Mutations in a nanobody directed at a response regulator receiver protein

The target was a response regulator receiver protein from Cyanophyceae, or possibly one domain of it.

Target sequence: MTTRRILVVDDEEFIQEIVQSCFEDIAGWDVITASSGKEGLVKAMKEQPDAIVLDMMMPEMDGMTFLRYLKADPNIQSIPVVLITAKVDFTEPMRLLSLGVAGAIAKPFDPILLVDQVCNYLGW

Starting nanobody, numbered sequentially along the chain: QWQLVESGGGLVQAGGSLRLSCTASGFPISSKIMGWYRQTAGNEREWVAFITRKGIAEYADSVEGRFTISRDNAKNTVYLQMNSLKPEDTAVYYCAAIPERGGGGPAKVYWGQGTPVTVSS

Co-folded model of the target and the binder:
């Protein structure tokens, strides 16, 4: 049996706790959190998660900049990314393809559907 | 042996308020994410709100600012305070307990029997 390891990158502690609770309690995944893009990149290198769940709206290093750094680093560039975002335009299929992410989930989200959506995007 | 029982539904005028209760027996809600869903005839069940084990709540856009979910673990009860009700809120309201499923399968959701709410103009 393989326990999935997910890195959640979101500067809002409230959102981190919601998403972490869903992934741990519903899916039984091992969840790592980061409160900034910089912390997220460090933890992606150190922990080598099976996927990253990323908020696009963060101060200092937004999700676009995070994705740029992630894709530029051969040690972490292959880690799949699913977005969680309030921005509707990031859920468009052509937009997702241009960002090189596996999918996007709109906030607010149904907790029953969240885990299934992530699994569907990642092929899990 | 697990059971969720909703109460507090009824008929109310638009602009009014109702408080729904959902009491669990056979398991402690303290170990569960708890939620409220609603359904109109011929439609799929729609998510309304959920509350984490730590008491953090999230709401659908259609009810944000009008509805408040809360939990009282000592009474094994979750509540939905519904204010500023609109005719569009008319539905059967279901309480849900979302236990850990374990593994990759879909989460098993425990549902209550539902309590009808009618909001008249």
């Amino acid at each position: 049996m393989t326990t999935r390891r997910i890195l959640v990158v979101d500067d809002e502690e409230f959102i981190q706790e919601i998403v972490q609770s869903c992934f741990e309690d519903i899916a039984g995944w091992d969840v790592i959190t980061a409160s900034s893009g910089k912390e997220g990149l460090v933890k992606a290198m150190k922990e080598q998660p099976d996927a990253i769940v990323l908020d696009m709206m963060m101060p200092e290093m937004d999700g676009m900049t995070f994705l740029r750094y992630l894709k530029a680093d051969p040690n972490i560039q292959s880690i799949p990314v699913v977005l969680i975002t309030a921005k509707v335009d990031f859920t468009e299929p052509m937009r997702l393809l241009s960002l090189g992410v596996a999918g996007a989930i709109a906030k607010p989200f149904d907790p029953i559907l969240l885990v299934d959506q992530v699994c569907n995007y990642l092929g899990w | 042996q697990w059971q969720l029982v909703e109460s507090g539904g009824g008929l109310v005028q638009a602009g009014g308020s109702l408080r729904l209760s959902c009491t669990a027996s056979g398991f402690p809600i303290s170990s569960k994410i708890m939620g409220w869903y609603r359904q109109t005839a011929g439609n799929e069940r729609e998510w309304v709100a959920f509350i984490t084990r730590k008491g953090i709540a999230e709401y659908a856009d259609s009810v944000e600012g009008r509805f408040t979910i809360s939990r009282d673990n000592a009474k094994n009860t979750v509540y939905l305070q519904m204010n500023s009700l609109k005719p569009e809120d008319t539905a059967v309201y279901y309480c849900a307990a979302i236990p850990e499923r374990g593994g990759g399968g879909p989460a098993k959701v425990y549902w209550g029997q539902g309590t009808p709410v009618t909001v008249s103009s």

All structures and effects on binding were computed rather than measured, each outcome reflecting how a predictive model judged the interface.

Step 1. The mutation was F to V at position 50, in CDR2, where the phenyl ring had rested against target I18, C22, F109 and P111. From what the model said, this likely diminished binding. The mutant could not be placed reliably on the target, so its contacts were unknown. Valine was probably too small to replace the ring on this hydrophobic patch. The starting design remained the parent.

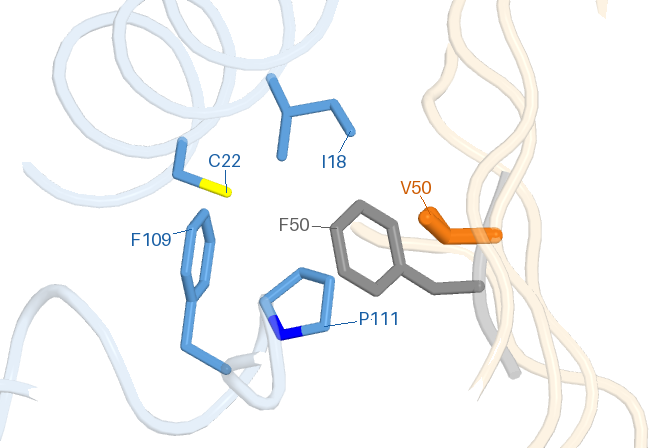
F to V at position 50, with the old side chain in gray, the new one in orange and target I18, C22, F109 and P111 in blue. Here and below, any dashes link polar atoms that lie close in one sampled model; the text follows the consensus of the predictions, so the two can differ.

Step 2. In CDR3, V to L at position 109 lengthened a side chain that had touched target I112. Its predicted effect was to weaken binding, and valine stayed. No dependable model of the complex emerged, although the result suggested little room for a larger residue.

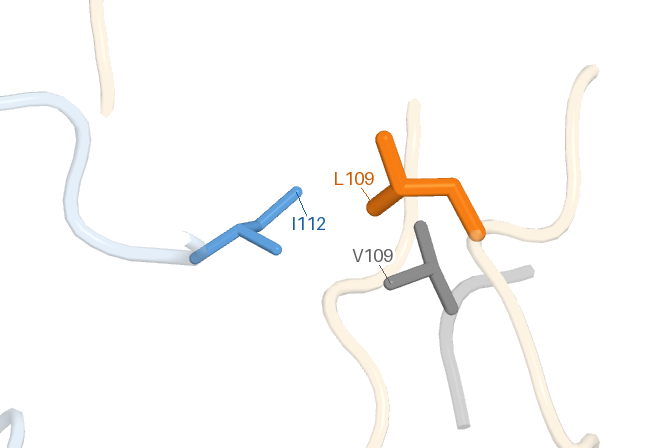
V to L at position 109, beside target I112.

Step 3. The mutation I to L at position 56 moved the branch point of a CDR2 side chain lying against target F14, E17 and I18. Modeling suggested that the binder gained a great deal of affinity, and the mutant became the parent. Leucine met the same residues, while binder E58 lost its contact with target I18. The contacts did not explain the gain; leucine may simply have fitted the helix surface better.

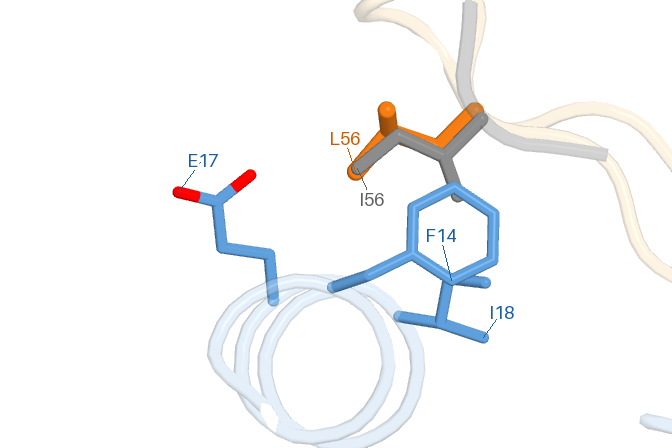
I to L at position 56, with target F14, E17 and I18.

Step 4. The mutation R to Y at position 101 replaced a CDR3 arginine that touched target I26 and V115 and shared a backbone-to-backbone hydrogen bond with I26. According to the model, binding likely diminished, so arginine was kept. Tyrosine preserved both interactions with I26 but touched target A27 instead of V115. The rigid ring perhaps lacked arginine's reach, and the loss of positive charge may have mattered on this acidic target.

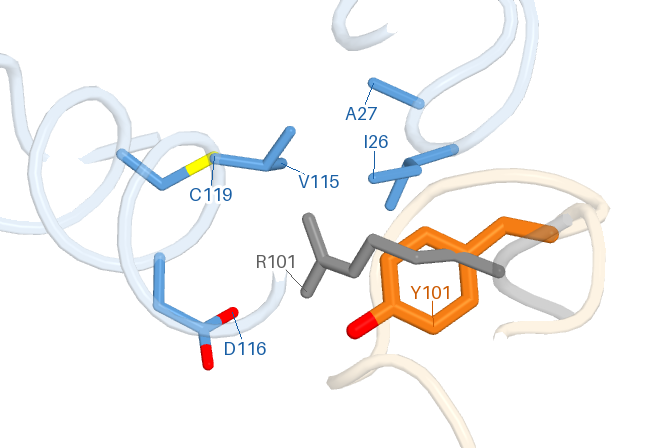
R to Y at position 101, with target I26, A27, V115, D116 and C119.

Step 5. The mutation V to I at position 109 added a carbon to the CDR3 valine next to target I112. Its computed effect was to weaken binding greatly, and the parent stood. Isoleucine still touched I112, but binder R53 no longer lay against target D25. As with leucine, the extra bulk may have been hard to accommodate, here shifting the binder enough to disturb another contact.

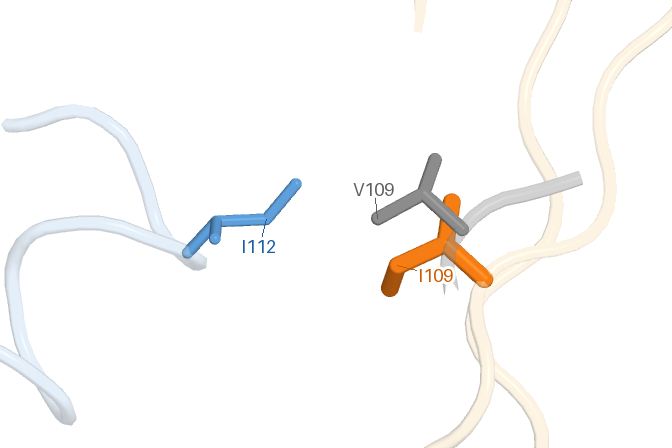
V to I at position 109, beside target I112.

Step 6. The mutation F to Y at position 50 added a hydroxyl to the CDR2 ring seated among target I18, C22, F109 and P111. Modeling suggested a large loss of affinity, and phenylalanine was retained. The bound arrangement was too uncertain to interpret. A hydroxyl could have crowded the site or been buried without a hydrogen-bond partner.

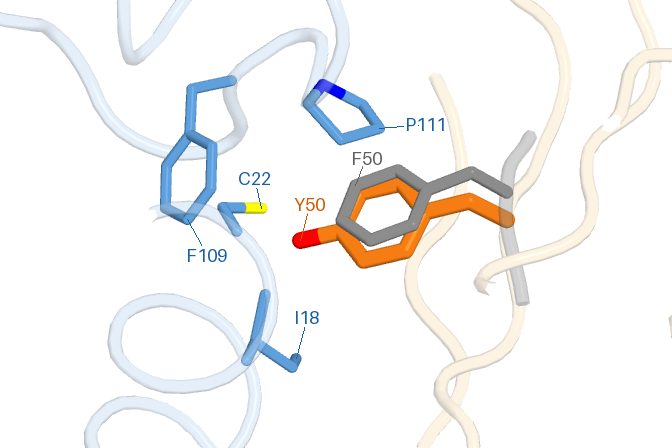
F to Y at position 50, with target I18, C22, F109 and P111.

Step 7. In CDR1, I to F at position 33 put a ring where isoleucine had touched target C22, D25 and I26. By the model's account, this likely reduced binding, and it was not carried forward. Phenylalanine kept C22 and D25 and reached target S21 and P111, but lost I26, while binder I98 lost P111. The ring appeared to gain its new contacts at the expense of existing packing.

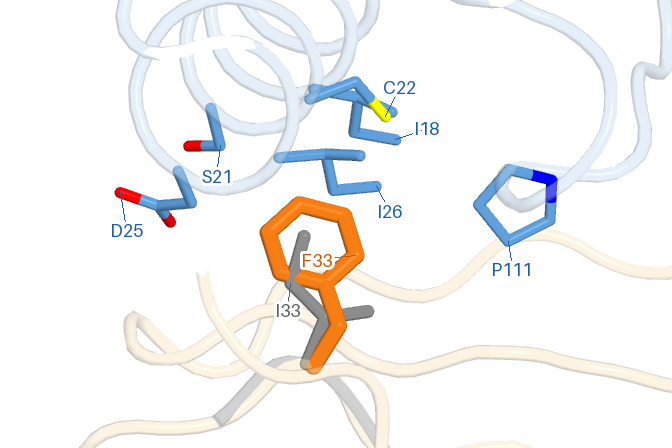
I to F at position 33, with target I18, S21, C22, D25, I26 and P111.

Step 8. The mutation L to H at position 56 replaced the CDR2 leucine lying along target F14, E17 and I18. Its predicted effect was much weaker binding, so leucine stayed. The model gave no trustworthy placement for the mutant. A flat, polar imidazole presumably suited F14 and I18 less well than either aliphatic side chain had.

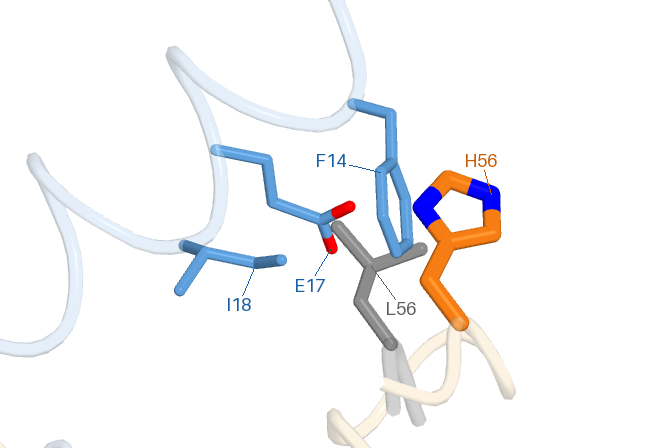
L to H at position 56, with target F14, E17 and I18.

Step 9. The mutation F to H at position 50 changed the type of ring facing target I18, C22, F109 and P111. Modeling indicated that the binder lost much affinity, and the parent was unchanged. Again the new contacts could not be established. Together with valine and tyrosine, histidine implied that this site needed both the size and the nonpolar character of phenylalanine.

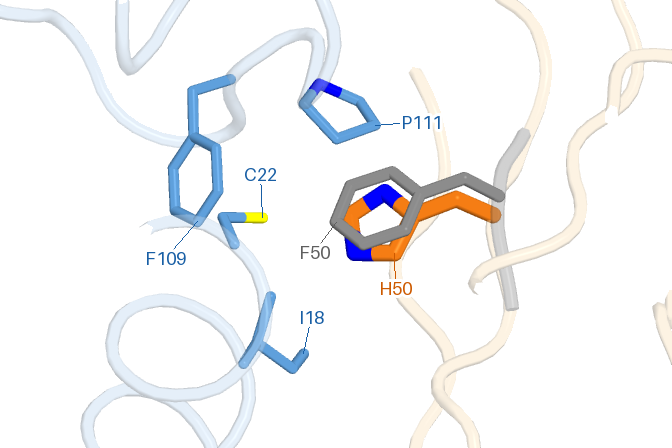
F to H at position 50, with target I18, C22, F109 and P111.

Step 10. In CDR2, T to N at position 52 replaced a threonine that touched target I18 and S21 in the parent. From what the model said, binding likely weakened, and threonine was kept. Asparagine stayed against S21 and formed a hydrogen bond to it, but lost I18. The new bond, which would compete with water, apparently did not repay the lost nonpolar contact.

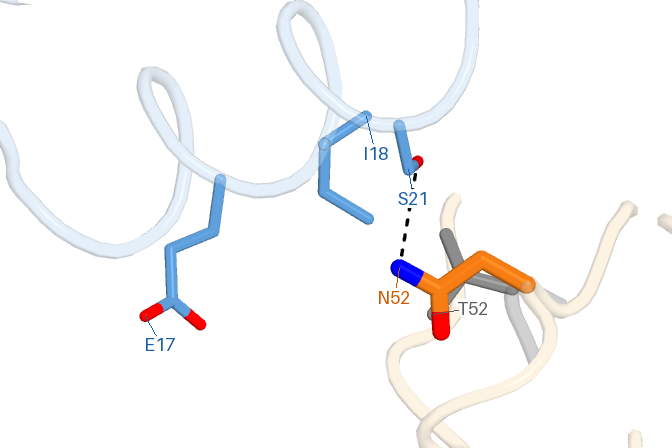
T to N at position 52, with target E17, I18 and S21.

Step 11. The mutation E to N at position 58 exchanged a CDR2 glutamate, which rested against target P108, for a shorter, neutral residue. Its computed effect was to strengthen binding greatly, and this design became the parent. Asparagine touched target I18 instead of P108. Removing a charge from the edge of a hydrophobic patch may have lowered the cost of shedding water and eased repulsion from the acidic target.

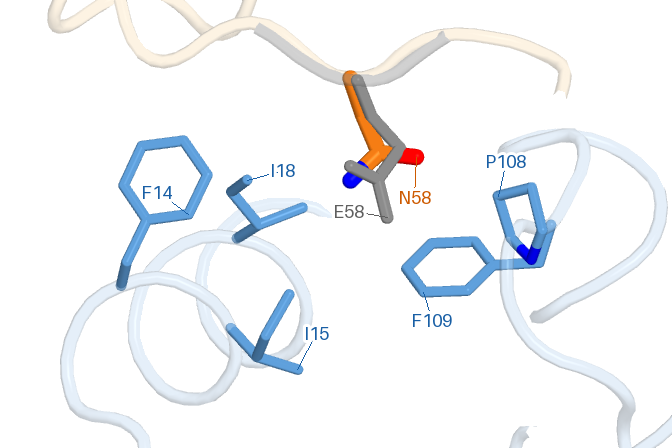
E to N at position 58, with target F14, I15, I18, P108 and F109.

Step 12. The mutation N to G at position 58 removed the side chain that now touched target I18. Modeling suggested that affinity fell steeply, so asparagine stayed. Glycine made no consistent contact with the target. Neutrality alone thus seemed insufficient: a side chain was probably needed to fill space or to restrain the backbone.

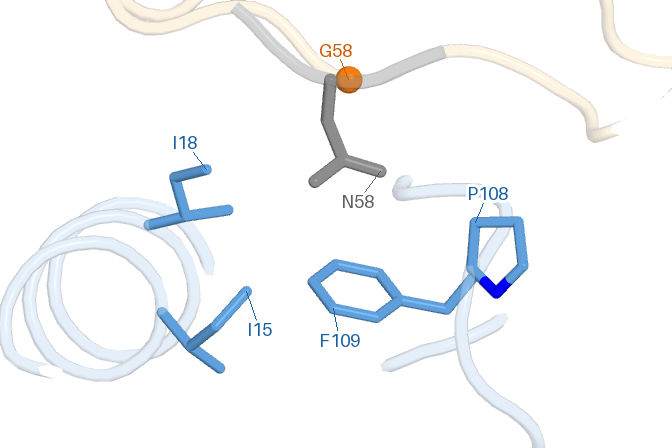
N to G at position 58, with target I15, I18, P108 and F109.

Step 13. The mutation A to I at position 57 enlarged a CDR2 residue that only grazed target F14 and I18. According to the model, this likely diminished binding, and alanine was retained. Isoleucine made the same marginal contacts, which left the loss unexplained.

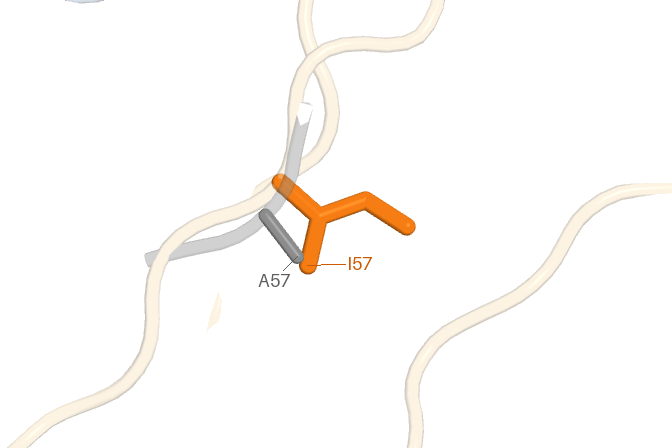
A to I at position 57, with no target residue near enough to be drawn.

Step 14. In CDR3, P to M at position 99 replaced a proline that lightly brushed target D25 and I26. Its predicted effect was to leave binding about as it was, and the parent kept proline. Methionine was just as peripheral, and binder R101 lost its contact with target V115. The side chain at position 99 seemed to contribute little, and that V115 contact alone did not appear decisive.

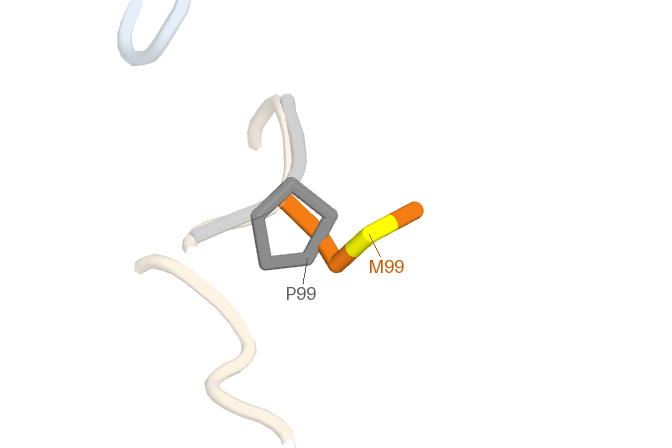
P to M at position 99, with no target residue within drawing distance.

Step 15. The mutation E to R at position 100 reversed the charge of a CDR3 residue that, in the parent, only skimmed target D25, I26 and G28. Modeling suggested that the binder gained affinity, and the mutant became the parent. Arginine formed a hydrogen bond to the backbone of D25 and lay against target A27 and G28. These contacts at the end of the helix probably helped, as may the removal of a negative charge near target E24 and D25, although arginine formed no salt bridge.

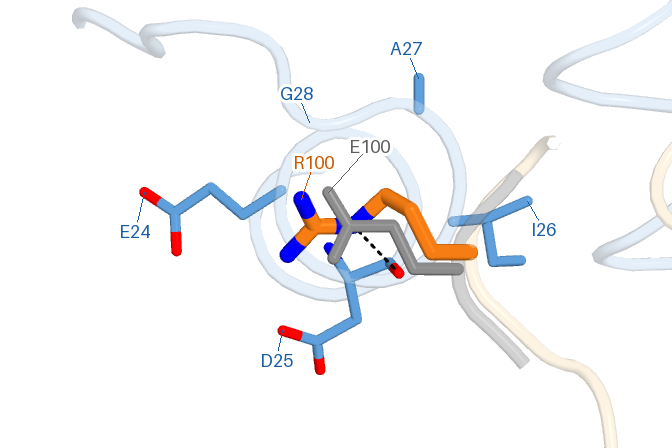
E to R at position 100, with target E24, D25, I26, A27 and G28.

Step 16. The mutation I to N at position 33 put an amide in place of the CDR1 side chain touching target C22, D25 and I26. By the model's account, binding likely diminished greatly, and isoleucine stayed. Asparagine made only faint contact with target S21, D25 and I26. Binder F50 also lost target F109, binder I98 lost target P111, and binder R100 lost its hydrogen bond to D25. Taken with the phenylalanine result, this suggested that a medium-sized nonpolar residue here supported the surrounding interface.

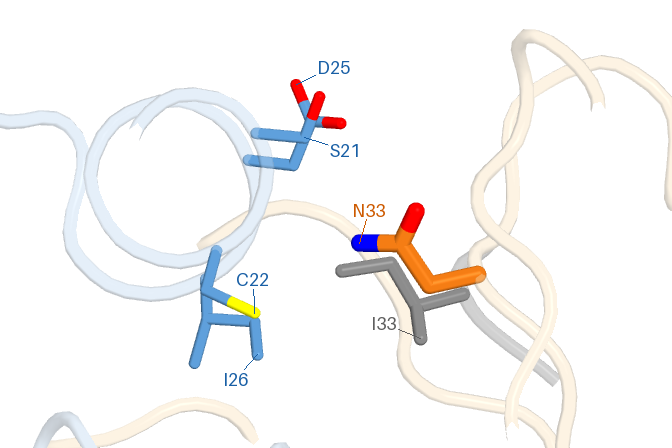
I to N at position 33, with target S21, C22, D25 and I26.

The best design combined I to L at position 56, E to N at position 58 and E to R at position 100. It was predicted to bind far better than the starting nanobody, and its interface was modeled with confidence.

Final sequence: QWQLVESGGGLVQAGGSLRLSCTASGFPISSKIMGWYRQTAGNEREWVAFITRKGLANYADSVEGRFTISRDNAKNTVYLQMNSLKPEDTAVYYCAAIPRRGGGGPAKVYWGQGTPVTVSS

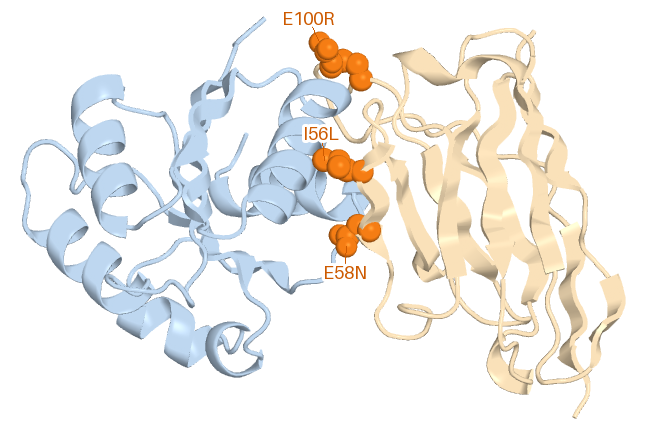
The final complex, with the target in pale blue, the binder in pale orange and the mutated side chains L56, N58 and R100 as orange spheres.

The predictions favored closely fitted nonpolar side chains over the target's hydrophobic surface. Binder F50 covered target I18, C22, F109 and P111, flanked by binder I33 at target C22 and I26 and by binder L56 at target F14 and I18. Binder T52 met target S21, and binder V109 met target I112. Other contacts were never tested by mutation: binder W47 lay along target P108 to P111, binder I98 spanned target I26, P111 and I112, binder Y37 hydrogen-bonded to target D110, and binder R53 formed a salt bridge with target D25.

Around this core, the predictions favored arginines at binder positions 100 and 101. Both residues hydrogen-bonded to the target backbone, and R101 also paired with target D116 in the final model. At position 58, neutral asparagine was preferred to glutamate or glycine, although its contact with target I18 did not persist in that model. The predictions argued against glutamate at position 100, polar replacements at 33, 50 and 56, a small residue at 50, added bulk at 33, 57 and 109, and trading nonpolar contact for a hydrogen bond at 52.